The target was dihydroneopterin aldolase from Staphylococcus aureus.

Target sequence: MQDTIFLKGMRFYGYHGALSAENEIGQIFKVDVTLKVDLSEAGRTDNVIDTVHYGEVFEEVKSIMEGKAVNLLEHLAERIANRINSQYNRVMETKVRITKENPPIPGHYDGVGIEIVRENK

Starting minibinder sequence: DVYEELKEANRELWELLLTNPDKASEIIEAVKELRKENGGRSKDIEIPRKIFRPVVEKFLKKR

All structures and binding effects described here were predicted by computation, and none was measured.

In trial 1, W14I, R41T and P48V together appeared to impair predicted binding. Binder W14 had rested against target A21, E22, I25 and P104, whereas isoleucine reached only P104. T41 gave up the arginine's packing on target Y15 and its hydrogen bond to the N23 backbone, and V48 lost hold of target Y13. Each substitution removed contacts, so none could be blamed alone. The starting design remained the template, the running best on which each trial was built.

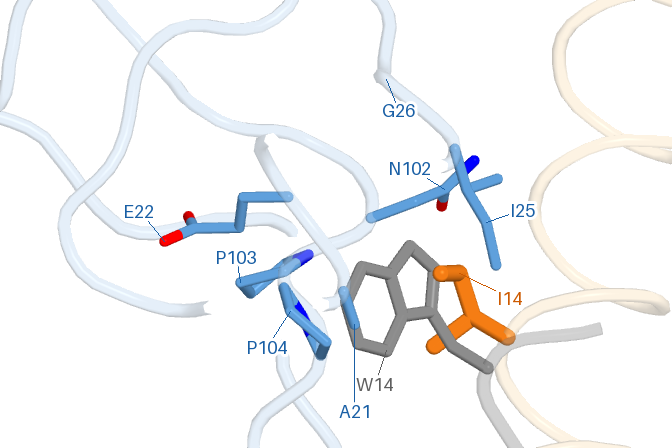
W14I near target A21, E22, I25 and P104, with the old side chain gray, the new one orange and target residues blue. Each close-up shows one of several predicted models, with close polar atoms joined by dashes; the text follows the consensus of the predictions, so the two can differ.

Trial 2 placed S42W on the binder; predicted affinity roughly matched the template's. This loop serine had only grazed target Y13 and Y15, and tryptophan lay against both. However, binder K43 left target E66 and binder P48 left target Y13, which may have offset the gains. The substitution was not kept.

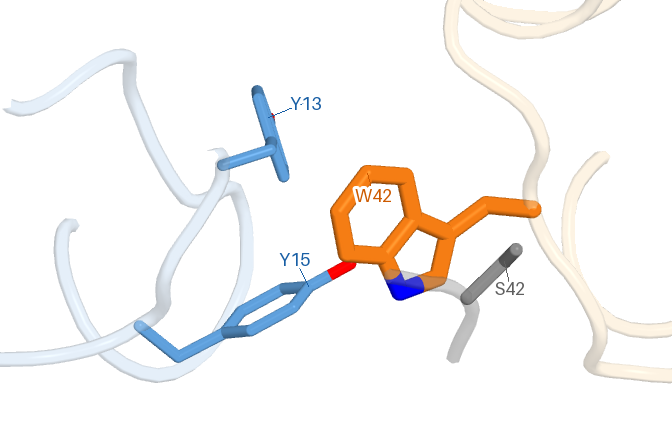
S42W beside target Y13 and Y15.

Once N10H was in the sequence, in trial 3, computed affinity was essentially unchanged. From helix 1, histidine made the same hydrogen bonds as asparagine, to target N102 and the G26 backbone, and still touched Q27. Added packing against N102 brought no clear benefit, and the template stayed as it was.

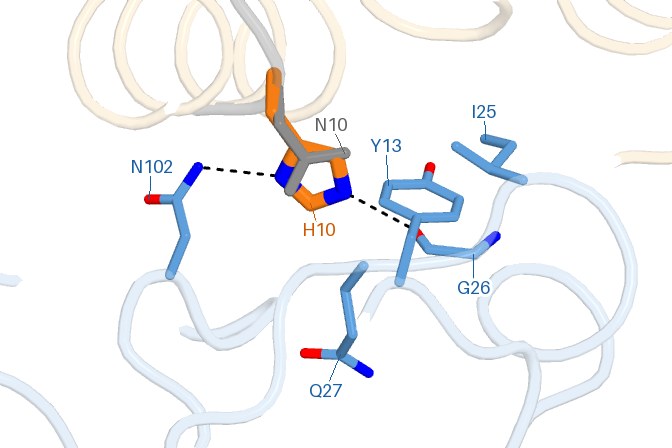
N10H with target G26, Q27 and N102.

The thing to know about binder I28M, in trial 4, was that it left the modelled interaction about as strong as before. This helix 2 position kept its contact with target E24 and exchanged A21 for I25, apparently an even trade between hydrophobic contacts. Isoleucine was retained.

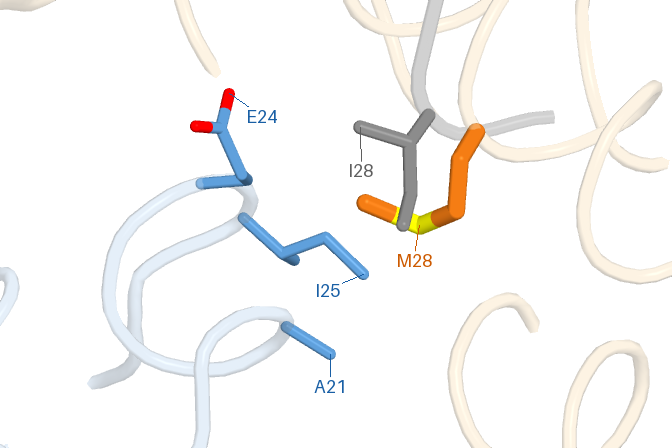
Binder I28M with target A21, E24 and I25.

Computationally, the trial 5 binder carrying N10S, L17M, K32E and F52Y bound less favorably than the template. Y52 gained hydrogen bonds to target Y13 and the I25 backbone, and M17 still met target I25. The shorter S10, however, lost the bonds to target G26 and N102, while E32 put a negative charge near target E24. Those two changes plausibly outweighed the gains, though neither was isolated. All four were dropped.

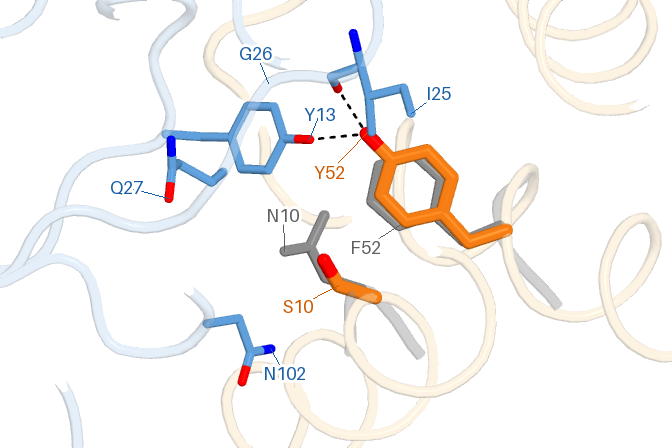
F52Y and N10S among target Y13, I25, G26 and N102.

In trial 6, S42Y appeared to have little effect on predicted binding. Despite its size, tyrosine only brushed target Y13 and Y15, as serine had. As with tryptophan, an aromatic ring at this loop position offered no net advantage, and it was not adopted.

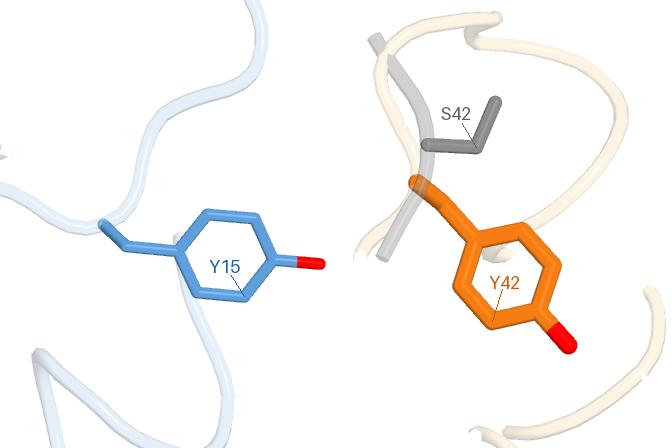
S42Y next to target Y15.

Trial 7 put K7H, K43H and P48N on the binder; predicted affinity increased relative to the template. H7, in helix 1, kept its backbone hydrogen bond to target N102 and added packing on target I28 and N102. In the loop, K43 had simply leaned on target E66, whereas H43 also met Y15 and hydrogen-bonded to the backbones of Y13 and E66. N48, in helix 3, stayed against target Y13 and gained a bond to Y15. Side chains able to both pack and hydrogen-bond seemed to suit this tyrosine-rich patch, although the credit could not be divided. All three entered the template.

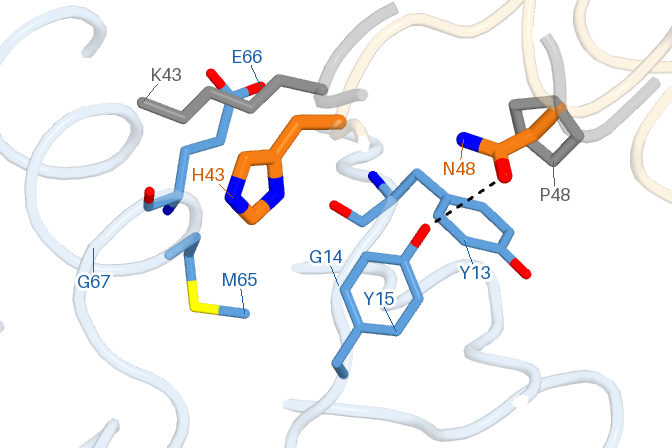
K43H and P48N with target Y13, Y15 and E66.

Once binder H7L, R11S, H43V and N48L were in place, in trial 8, expected affinity was lower. L7, V43 and L48 each kept some packing, but their positions lost the hydrogen bonds to target N102, the Y13 and E66 backbones, and Y15. S11 formed its own bond to target N102, evidently too little to compensate. The result suggested that hydrophobic contact alone served these sites poorly, and the template was left unchanged.

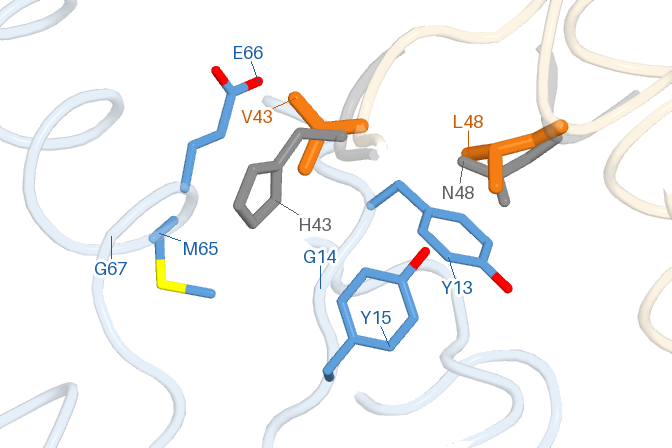
H43V and N48L with target Y13, Y15 and E66.

The thing to know about W14V, L18W, R35V and S42F, in trial 9, was that they greatly weakened the predicted interaction. The binder could not be placed reliably on the target, so there were no new contacts to interpret. In the template, W14 had covered target A21, E22, I25 and P104, and L18 had touched P104. Binder R35 had bonded to target Y15 and the E24 and I25 backbones, and the S42 backbone to target Y15. Shrinking two well-connected residues while enlarging two others may have spoiled the fit. None was carried forward.

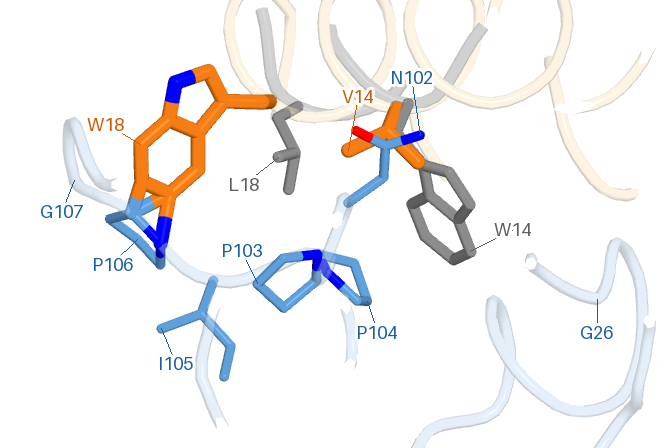
W14V and L18W near target N102, P104, I105 and P106.

Computationally, the binder carrying R11T in trial 10 bound comparably to the template. Threonine replaced the helix 1 arginine's packing on target N102 with a hydrogen bond, but neighboring binder N10 lost its bonds to target G26 and N102. The changes seemed to cancel, and arginine stayed.

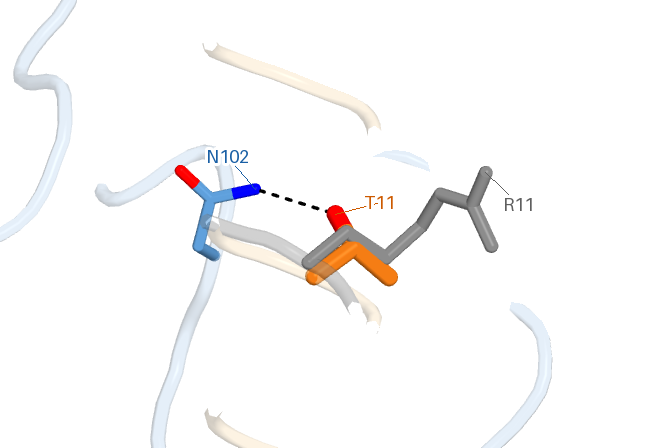
Binder R11T beside target N102.

In trial 11, Y3W appeared to improve predicted binding. The tyrosine near the start of helix 1 had packed only against target R11, while tryptophan also reached target F12 and I28. The larger ring probably buried more nonpolar surface on these strands. Made alone, the substitution could take the credit, and it joined the template.

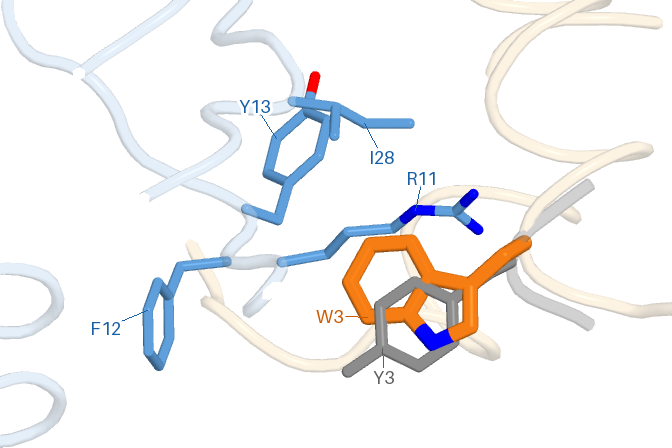
Y3W with target R11, F12 and I28.

Trial 12 introduced S42T on the binder; computed affinity rose slightly over the template's. Both residues hydrogen-bonded through their backbone to target Y15, so the contacts did not explain the gain. The small, branched threonine may have steadied the loop in a way the aromatic residues had not. T42 was kept.

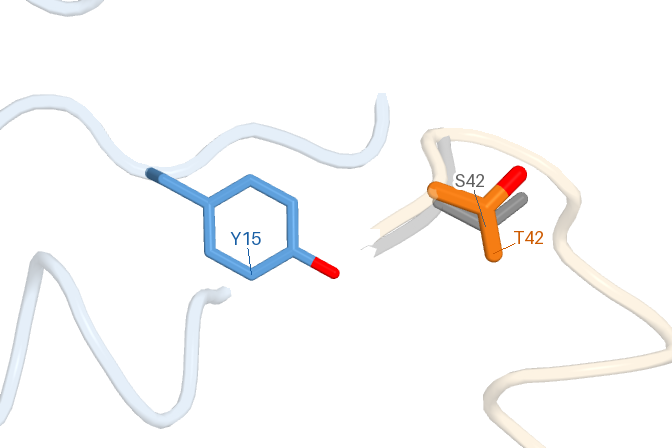
S42T beside target Y15.

Once N10H was in the updated sequence, in trial 13, predicted affinity was again about the same. Histidine preserved the hydrogen bonds to target G26 and N102, but traded a bond to target Y13 for packing on Y13, Q27 and N102. Nearby, binder H7 and W14 switched hydrogen-bond partners with no evident net benefit. The template kept N10.

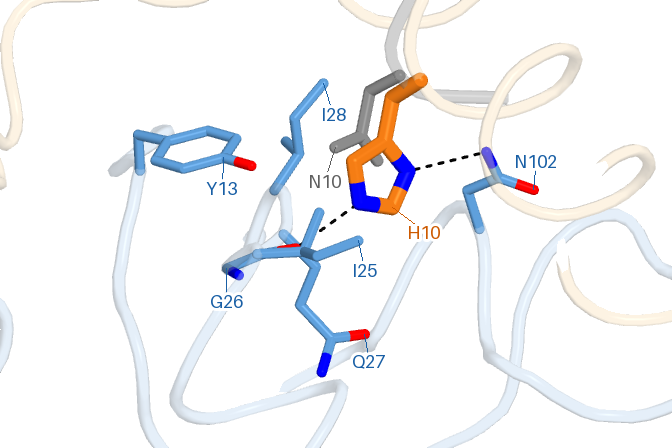
N10H among target Y13, G26, Q27 and N102.

The thing to know about L6I, in trial 14, was that it hardly altered the modelled strength of the interaction. Both isomers sat in helix 1 against target Y13 and I28, suggesting that this hydrophobic spot tolerated either branching pattern. Leucine remained in the template.

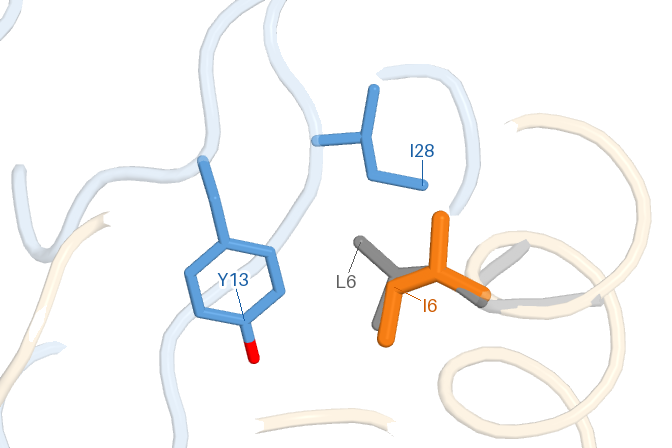
L6I with target Y13 and I28.

Computationally, the trial 15 binder carrying N10H, R11K, W14M and K50E bound slightly more favorably than the template. H10 made the contacts seen in trial 13, binder K11 lay against target N102 as arginine had, and position 50 made no lasting contact before or after. M14 held on to target I25 and P104 but gave up A21, E22 and a bond to the G26 backbone. Elsewhere, binder L18 reached target P106 and binder K32 formed a salt bridge with target E24. The flexible methionine may have let its neighbors settle, but the small gain could not be assigned to one substitution. All four were carried forward.

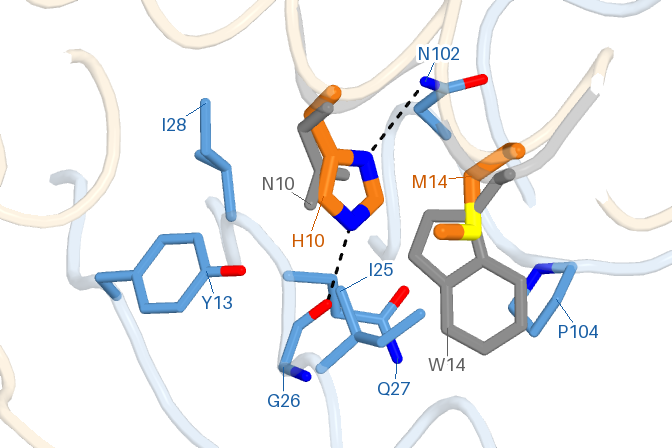
N10H and W14M with target I25, G26, N102 and P104.

In trial 16, F52A appeared to improve predicted binding slightly. The helix 3 phenylalanine had touched target Y13 and I25, and alanine made no stable contact with either. Binder V31 now met target I25, however, and binder N48 recovered a hydrogen bond to target Y15 lost in the previous trial. Removing the ring perhaps gave these residues room to fit. A52 became part of the template.

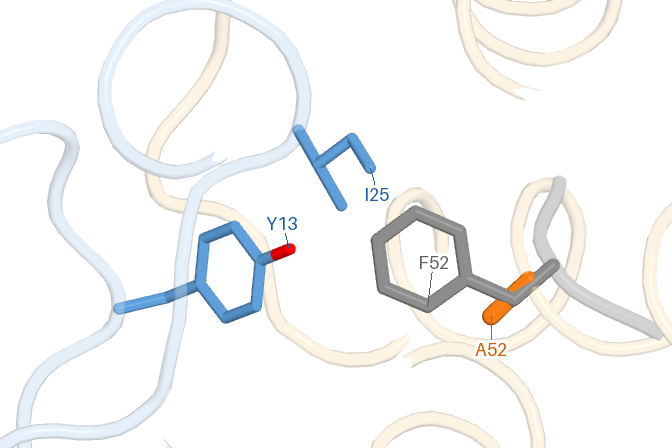
F52A near target Y13 and I25.

Trial 17 put V56I on the binder; expected affinity decreased slightly relative to the template. Neither residue at this helix 3 position engaged the target consistently. Binder L17 lost its contact with target I25, hinting at an indirect effect, but the cause was unclear. Valine was retained.

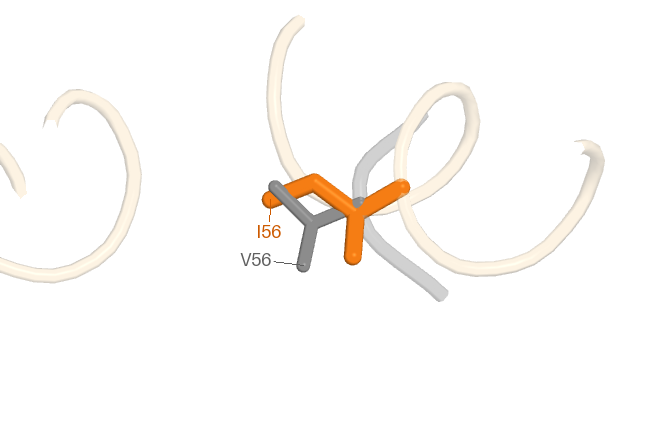
V56I, with no target residue near enough to be drawn.

Once W3Y, H10N, R35M and N48L were in the sequence, in trial 18, predicted affinity was far lower. M35 still lay against target Y15 but lacked the arginine's hydrogen bonds to Y15 and the E24 and I25 backbones. L48 likewise kept its packing on target Y13 and lost the bond to Y15. Y3 gained bonds to target R11 and E101 but left F12, while N10 kept the bond to target G26 and no longer touched N102. Since asparagine and histidine had been interchangeable at position 10, the lost bonds at 35 and 48 and the smaller ring at 3 were the likelier causes. The substitutions were discarded.

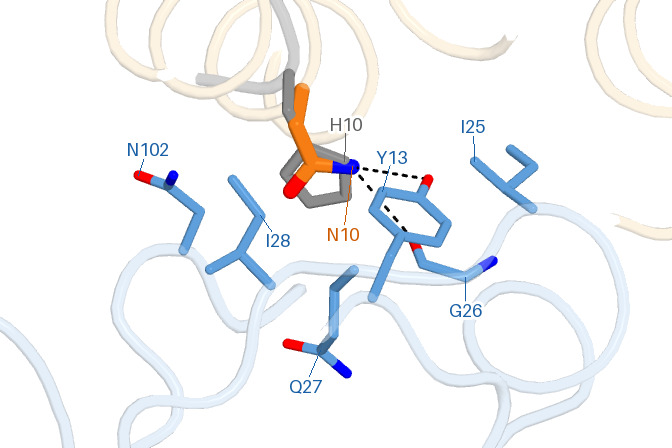
H10N with target Y13, G26, Q27 and N102.

The best design overall came from trial 16. It carried Y3W, K7H, N10H, R11K, W14M, S42T, K43H, P48N, K50E and F52A, had a confidently modelled interface, and was predicted to bind far better than the starting design.

Final sequence: DVWEELHEAHKELMELLLTNPDKASEIIEAVKELRKENGGRTHDIEINREIARPVVEKFLKKR

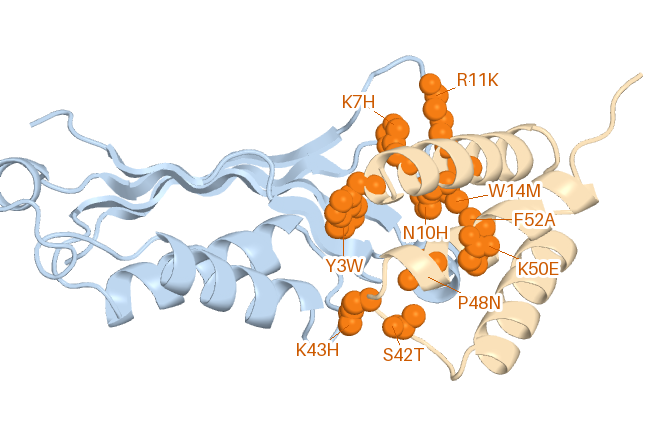
The whole final complex, with the target pale blue, the binder pale orange and side chains that differ from the start as orange spheres.

Taken together, the predictions favored hydrophobic packing along helix 1 combined with hydrogen bonds around target Y13 and Y15. On helix 1, they preferred tryptophan at position 3 against target R11, F12 and I28, and accepted leucine or isoleucine at 6. Histidine or asparagine at 10 reached the target's G26 backbone, with binder H7 engaging N102 alongside. A large nonpolar residue at 14, tryptophan or methionine, covered target I25 and P104 with help from binder L17 and L18. Around the target's tyrosines, the favored designs had arginine at 35, threonine at 42, histidine at 43 and asparagine at 48, with a slight preference for alanine over phenylalanine at 52.

The predictions disfavored sets of substitutions that put aliphatic residues in place of the hydrogen-bonding ones at binder positions 7, 35, 43 and 48, shortened 10 to serine, cut 14 down to valine or isoleucine, or placed an acidic residue near target E24. Because those changes came in groups, each was a less certain warning on its own. Aromatic bulk at binder position 42 brought no predicted gain.